Interface Mutations in a Nanobody Designed Against a ParE Toxin

The surface covered by this nanobody comprises two helices, the loop between them and a neighbouring strand, and it combines exposed hydrophobic side chains with several glutamates. It belongs to ParE, the toxin of a type II toxin-antitoxin system (parDE) from Sphingobacteriaceae.

Target sequence: MPYTVVLHPEAEKEYLTSFLWYEERSPGLGERFEQAVESKIRSIANNPLHYPTKKKNYREALVSVFPFLIVYKIYPEKKEIFIASIFHTSRRSGKKYRR

Starting nanobody sequence: ELQLVESGGGLVQAGGSLTVSCAASGRSISDVPTAWSRQAPGKERELVAGITGSDFRAYADTVKGRFTISRDNAKNTLYLQMNSLKPEDTAMYYCAARPPGFHVSRPRRRYWGQGTQVTVSG

A model of the two together, with the target as the first chain:
């Protein structure tokens, strides 16, 4: 049974604001960002243990092409992957982790 | 199944105001990411405004301060209030939503309406 992916509200905010930032730079670039994020999240869901563990049992996966990290935690009993952040790599790292 | 129907478009003079609506049926949109996009002739579709499932709102720089996105959960309807309209706002306006029970690990799927035309003269 595949993992269910759930986003923290702050990750949703980060995703929307980043999409808009890329679209403003070049039409269609936001869609390419979205495709890259969705592809990486699919990779996480297919093999959740693949990416390295960091602080507080969160794992980090680098989005292809774009300078973003998907910061996530696995809840195996629920078959759930919790996305805490879709985080731009040049931001201060103290804001990546939730709860 | 979720269906989206846009309405409220029309012809407006520059400087005027208009509200477009997107009625959702089949499923609730109260906690679903939704957005308004527009497409002018000869241009690619661009995102104008969005609301996340947790009610955070964001706007493209070209409309910030003039447009307001909102959602009425009781009516299951998304709105875009457009003030201080300019000729460059002329476009077909589409609303979009992700499916209920959204899981980012699935192939991307968005529901789109058929669009409502906004034409700004002057």
């Amino acid at each position: 049974m595949p993992y269910t992916v759930v986003l923290h509200p702050e990750a949703e905010k980060e995703y929307l604001t980043s999409f808009l930032w890329y679209e403003e730079r070049s039409p269609g670039l936001g869609e390419r960002f979205e495709q890259a994020v969705e592809s990486k999240i699919r990779s996480i869901a297919n093999n959740p243990l693949h990416y390295p563990t960091k602080k507080k049992n969160y794992r980090e996966a680098l989005v292809s092409v774009f300078p973003f990290l998907i910061v996530y935690k696995i809840y195996p009993e629920k078959k759930e992957i919790f996305i805490a952040s879709i985080f731009h790599t040049s931001r201060r790292s103290g804001k990546k982790y939730r709860r | 199944e979720l269906q989206l129907v846009e309405s409220g478009g029309g012809l407006v003079q520059a400087g005027g105001s208009l509200t477009v609506s997107c009625a959702a049926s089949g499923r609730s949109i109260s906690d679903v990411p939704t957005a308004w996009s527009r497409q002018a002739p000869g241009k690619e579709r661009e995102l104008v405004a969005g609301i996340t499932g947790s009610d955070f709102r964001a706007y493209a720089d070209t409309v910030k301060g003039r447009f307001t996105i909102s959602r009425d959960n009781a009516k299951n309807t998304l709105y875009l209030q457009m003030n201080s309209l300019k000729p460059e706002d002329t476009a077909m306006y589409y609303c979009a939503a992700r499916p209920p029970g959204f899981h980012v690990s699935r192939p991307r799927r968005r529901y789109w309406g058929q669009g409502t035309q906004v034409t700004v003269s002057g």

All structures and binding outcomes here are computed predictions, untested by experiment. Numbering is sequential along each chain and follows no antibody scheme.

Initially, the binder's CDR2 lies against the target's first helix, beside framework Leu47, which rests on target Phe19 and Leu20. The CDR3 arginines form salt bridges with target Glu34 and Glu38 on the second helix. Each mutant is made from and compared with the baseline, the best design so far.

1. T52H replaces the binder's Thr52, a CDR2 residue resting against target Glu12 and Leu16. One would expect this mutant to bind far more weakly than the baseline, here the starting design. No reliable bound arrangement emerges, so its contacts are unknown, but the imidazole ring may be too large for the site.

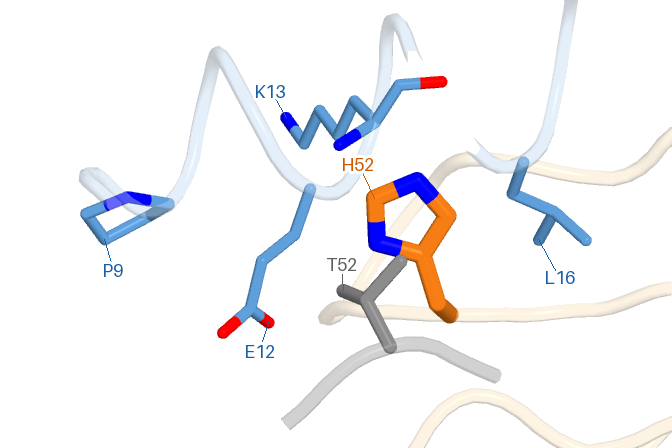
T52H is shown with the old side chain in gray, the new in orange, and target Pro9, Glu12, Lys13 and Leu16 in blue. In every panel, a dashed line is a polar contact in that particular model; the text counts only contacts that most of the models share.

2. F56N removes a CDR2 aromatic ring that lies on target Lys13 and Thr17. The mutant shows a loss of predicted affinity and cannot be placed with confidence. A short polar amide is probably a poor substitute for a ring covering the nonpolar parts of those side chains.

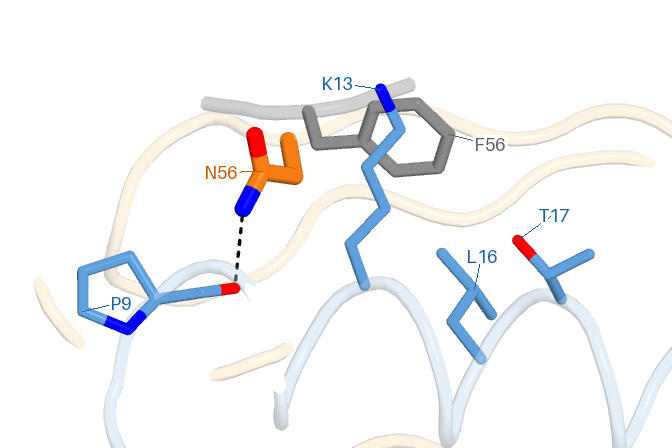
F56N is shown with target Pro9, Lys13, Leu16 and Thr17.

3. A58I enlarges Ala58 of CDR2, which touches target Leu16. This form of the binder is predicted to grip less tightly than the baseline. Isoleucine reaches target Leu20 as well, but binder Ser54 loses its packing against target Pro9, and binder Phe56 leaves target Thr17. The added bulk may lever neighbouring residues off the helix.

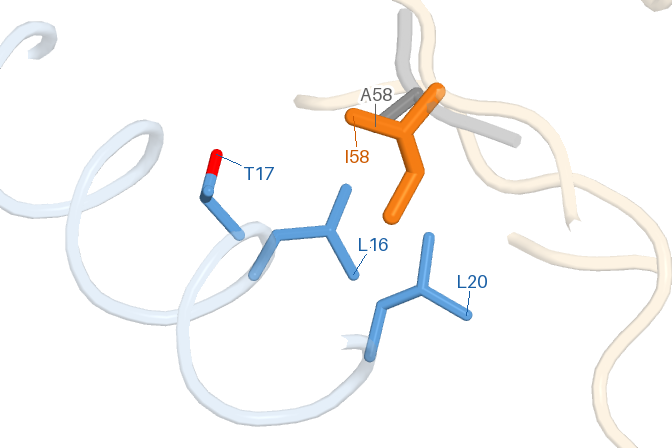
A58I is shown with target Leu16, Thr17 and Leu20.

4. S54I alters Ser54 of CDR2, which contacts target Pro9 and hydrogen-bonds to target Glu12 through backbone and side chain. With isoleucine in place, predicted binding falls. The complex is too uncertain to interpret, and either the missing hydroxyl or the greater bulk could be responsible.

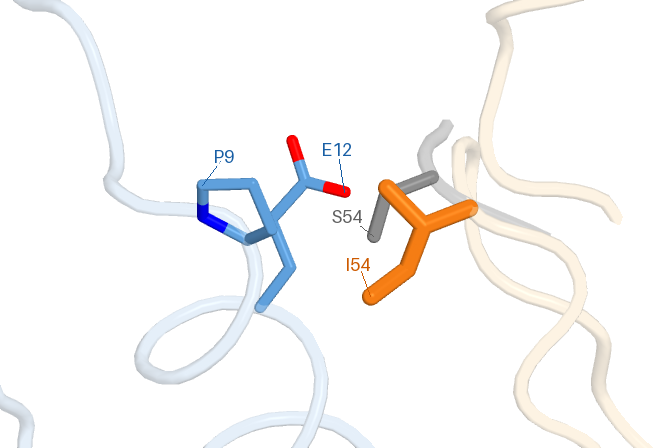
S54I is shown with target Pro9 and Glu12.

5. T52N puts an amide where the binder's threonine meets target Glu12 and Leu16. Modelled binding after this mutation is greatly reduced, and no dependable pose results. Since asparagine is only a little larger, threonine's branched shape and methyl group may matter as well as its size.

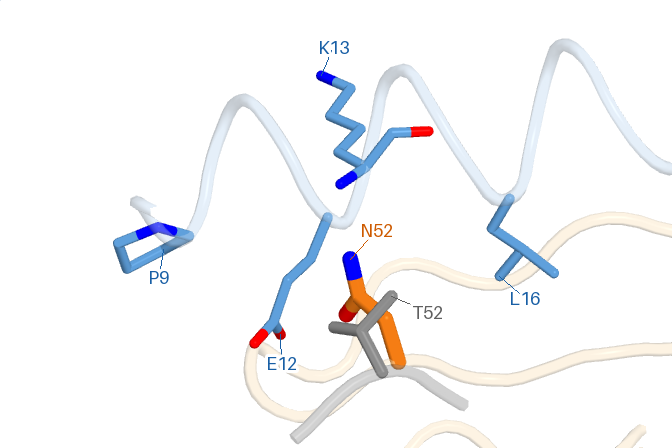
T52N is shown with target Pro9, Glu12, Lys13 and Leu16.

6. S105M lengthens Ser105 of CDR3, which only grazes target Arg42. Once it is introduced, the predicted interaction persists at about the same strength, so serine stays. Methionine lies against target Ile41 and Arg42, and the binder shifts: its Phe102 meets target Leu16, and its His103 and Val104 engage target Tyr15. Binder Phe56 loses target Thr17, however, and the gains and costs may cancel.

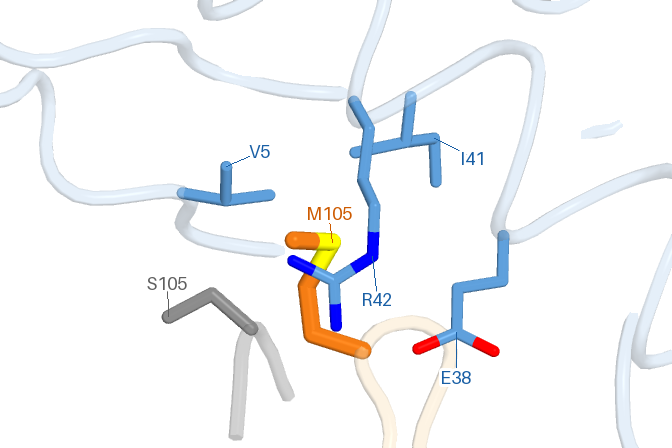
S105M is shown with target Val5, Glu38, Ile41 and Arg42, the old binder overlaid on the new pose.

7. Y59E makes an acid of CDR2's Tyr59, which skims target Leu20 and Glu24. One would expect this mutant to bind about as tightly as the baseline, and it is not retained. Glutamate keeps only a faint contact with target Leu20, suggesting a peripheral position.

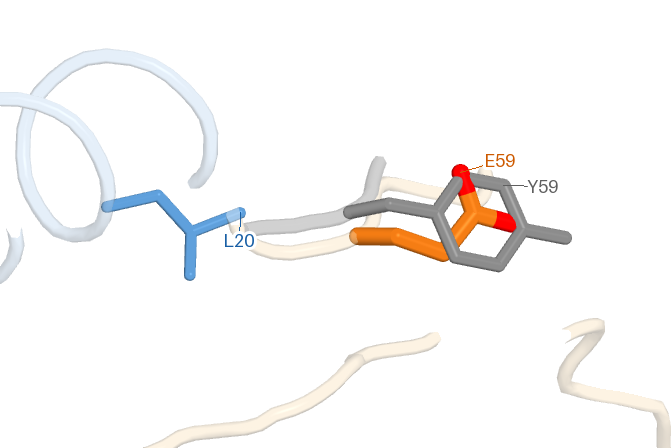
Y59E is shown with target Leu20.

8. I51P replaces Ile51 of CDR2, which has only marginal contact with target Leu16. The result is a large loss of predicted affinity, with no credible placement on the target. Proline removes a backbone hydrogen-bond donor and restricts the chain, so it may distort the support for CDR2.

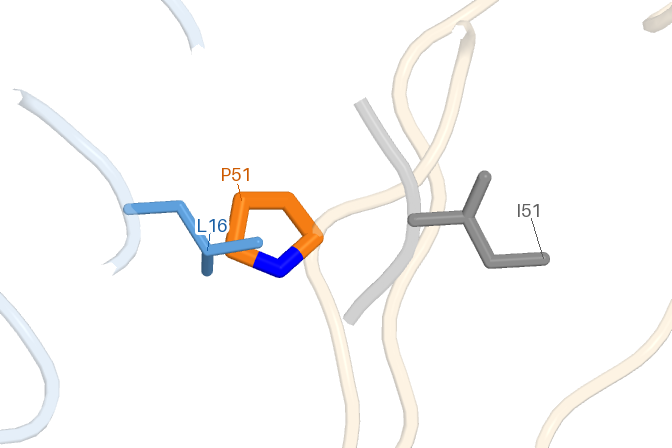
I51P is shown with target Leu16, the mutant overlaid on the earlier design's pose.

9. T52Q substitutes a longer amide for the binder threonine that contacts target Glu12 and Leu16. This form is predicted to grip far less tightly, and its position is unresolved. Histidine, asparagine and glutamine all lack threonine's compact, beta-branched shape, which the site appears to prefer.

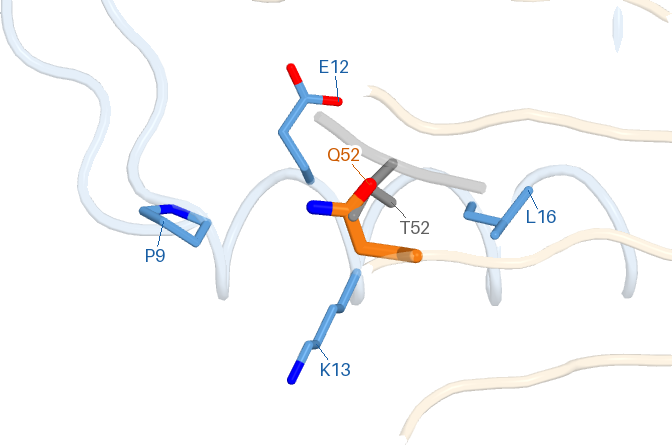
T52Q is shown with target Pro9, Glu12, Lys13 and Leu16.

10. G53D adds a side chain to Gly53 of CDR2, whose backbone hydrogen-bonds to target Glu12. With aspartate in place, computed binding falls. The hydrogen bond disappears and the new carboxylate sits near that of Glu12, making charge repulsion a likely contributor.

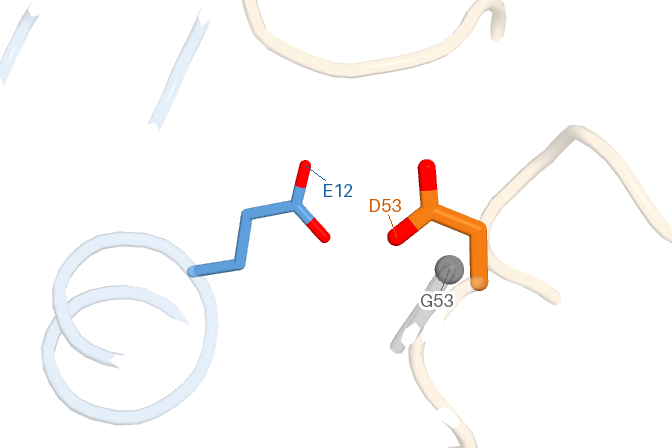
G53D is shown with target Glu12.

11. A58V branches the binder alanine that rests on target Leu16. Predicted binding after this mutation is reduced. Valine touches target Leu16 and Leu20, but binder Phe56 again parts from target Thr17. As with isoleucine, extra local packing seems to cost a better fit nearby.

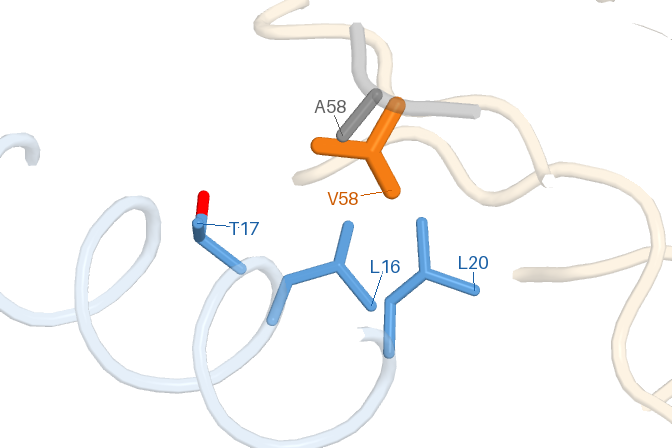
A58V is shown with target Leu16, Thr17 and Leu20.

12. Y59H puts a smaller ring at binder Tyr59, on the fringe of target Leu20 and Glu24. Once it is introduced, the modelled interaction is essentially unaltered, and the baseline stands. Histidine merely brushes target Leu20, as glutamate does, so this side chain probably contributes little.

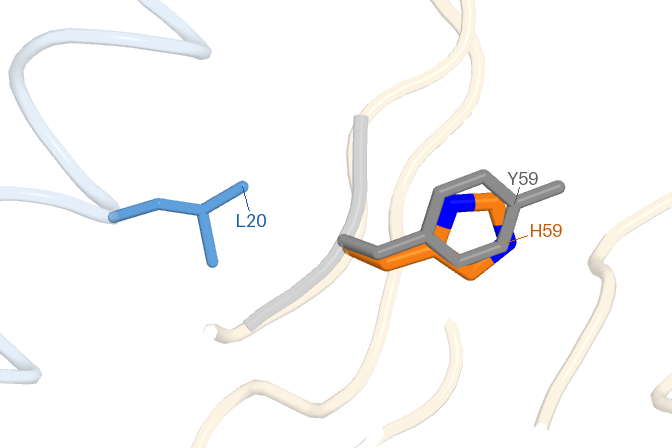
Y59H is shown with target Leu20.

13. H103L changes His103 of CDR3, which has no persistent contact with the target. One would expect roughly the same affinity as the baseline, and histidine is kept. Leucine just reaches target Arg42, apparently burying too little surface to matter.

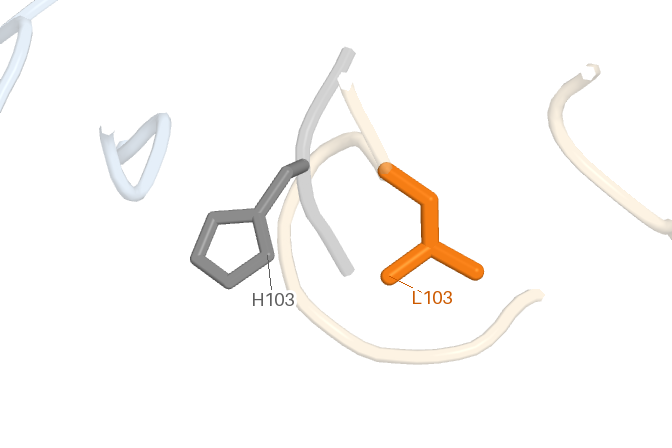
H103L is shown with the old binder overlaid on the new pose and no target residue close enough to draw.

14. V104P replaces Val104 of CDR3, which sits against Val5 in the target's strand. The mutant gains predicted affinity and becomes the baseline. Proline lies instead against target Pro2 and Ala45, where the amino terminus meets the second helix. Its ring may suit this nonpolar patch while stiffening the loop.

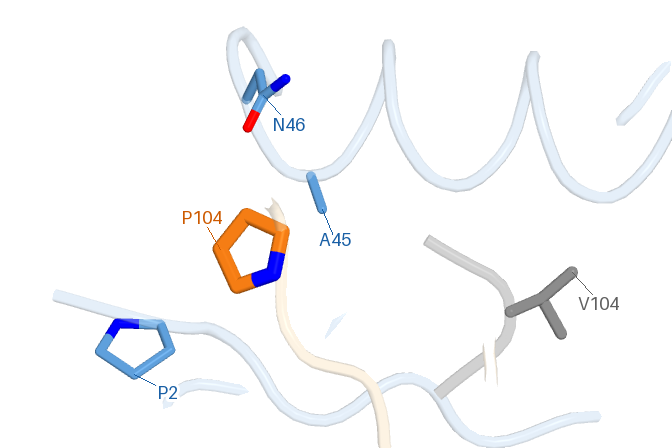
V104P is shown with target Pro2, Ala45 and Asn46, the old binder overlaid on the new pose.

15. S105Q, made on the V104P baseline, exchanges the CDR3 serine that lightly touches target Arg42. This form is predicted to grip about as tightly and is not carried forward. Glutamine finds no lasting partner, which, together with the methionine result, suggests a tolerant position.

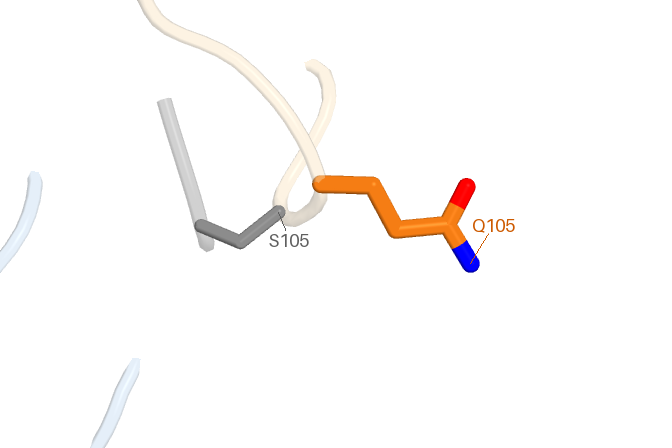
S105Q is shown with no target residue close enough to draw.

16. G50L adds bulk at Gly50 of CDR2, which scarcely contacts target Leu16. With leucine in place, predicted binding falls sharply. Leucine does pack against Leu16, but the binder shifts. Its Glu44, Asp61 and Phe102 gain contacts with target Pro27, Glu24 and Leu7, respectively, while its Gly53, Ser54 and Phe56 lose theirs with target Glu12, Pro9 and Thr17. The side chain seems to wedge CDR2 away from the helix.

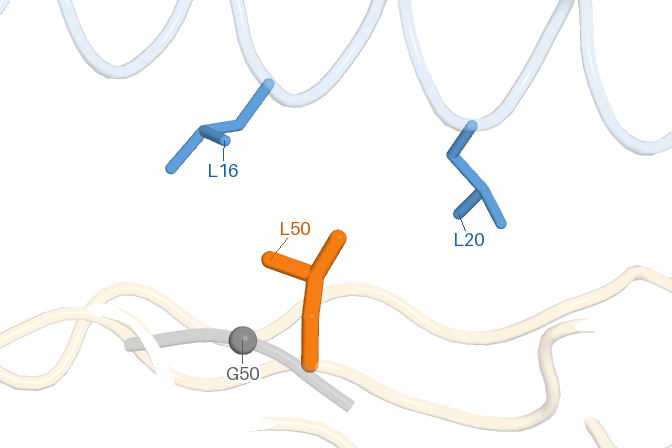
G50L is shown with target Leu16 and Leu20.

17. G50R gives the same binder glycine, near target Leu16, a long cationic side chain. Expected binding after this mutation is greatly reduced, and no trustworthy pose is found. The leucine and arginine results together suggest that there is little room here.

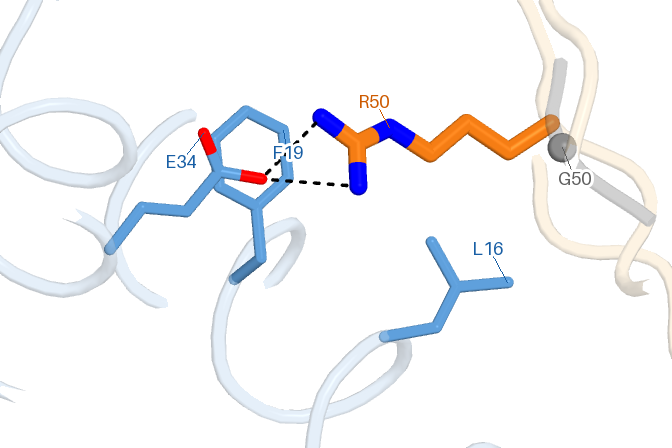
G50R is shown with target Leu16, Phe19 and Glu34.

18. S54I recurs on the V104P baseline, where binder Ser54 touches target Pro9 without the earlier hydrogen bonds. Once it is introduced, the predicted interaction weakens. Isoleucine keeps the Pro9 contact and binder Asp61 gains packing against target Glu24, but binder Thr52 loses target Leu16. Bulk that disturbs CDR2 would explain both S54I results better than hydrogen-bond loss alone.

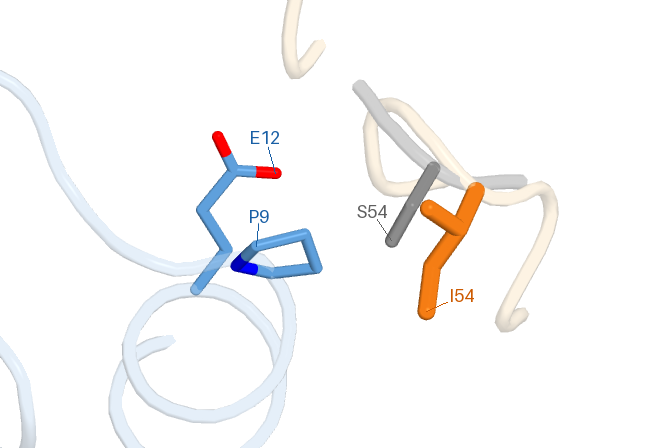
S54I is shown with target Pro9 and Glu12.

19. G101Q adds a side chain to Gly101 of CDR3, which has glancing contact with target Thr4 and Val5. One would expect this mutant to bind more tightly than the baseline, and it is adopted. Glutamine rests against target Val6, probably using its methylene groups to cover strand surface that glycine cannot reach.

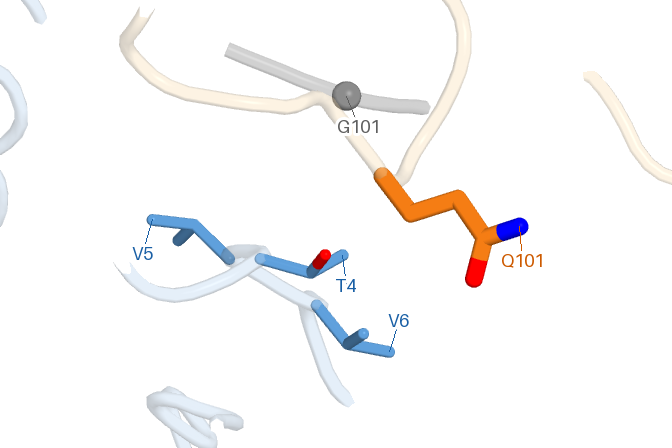
G101Q is shown with target Thr4, Val5 and Val6.

The best design overall is G101Q+V104P, which has a confidently modelled interface and is predicted to bind far better than the starting nanobody.

Final sequence: ELQLVESGGGLVQAGGSLTVSCAASGRSISDVPTAWSRQAPGKERELVAGITGSDFRAYADTVKGRFTISRDNAKNTLYLQMNSLKPEDTAMYYCAARPPQFHPSRPRRRYWGQGTQVTVSG

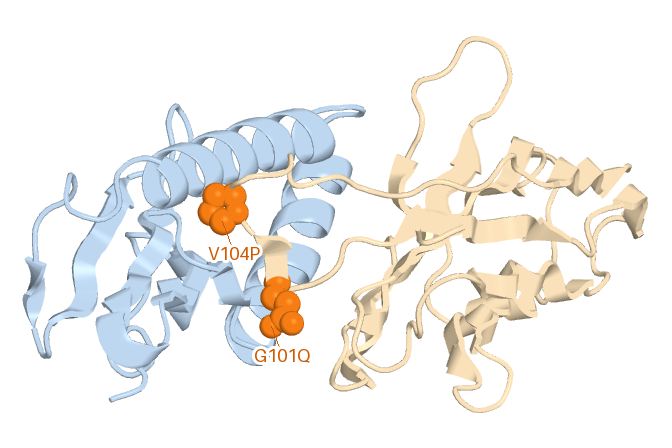
The final complex is shown with the target in pale blue, the binder in pale orange and the G101Q+V104P side chains as orange spheres.

Along the target's first helix, the predictions favor a close-fitting CDR2 flanked by hydrophobic cover. In the final model, binder Thr52 meets target Glu12, binder Ala58 meets target Leu16, and the ring of binder Phe56 spans target Lys13, Leu16 and Thr17. Framework Leu47 covers target Phe19 and Leu20.

The acidic second helix is matched by positive charge. Binder Arg45 pairs with target Glu31, and binder Arg98, Arg108 and Arg110 share target Glu34 and Glu38, although no mutant tests these salt bridges. The predicted gains arise at the target's amino-terminal segment, where glutamine at binder position 101 and proline at 104 are favored. Alongside them, binder Pro100 and Phe102 form backbone hydrogen bonds with target Leu7 and Val5, respectively.

The predictions also favor keeping binder Gly50, Ser54 and Ala58 small, Thr52 unchanged and Phe56 aromatic, while avoiding proline at 51 and an acid at 53. Binder positions 59, 103 and 105 tolerate the mutations examined without benefit. Above all, added bulk in CDR2 is disfavored, since the contacts it gains tend to come at the expense of those already there.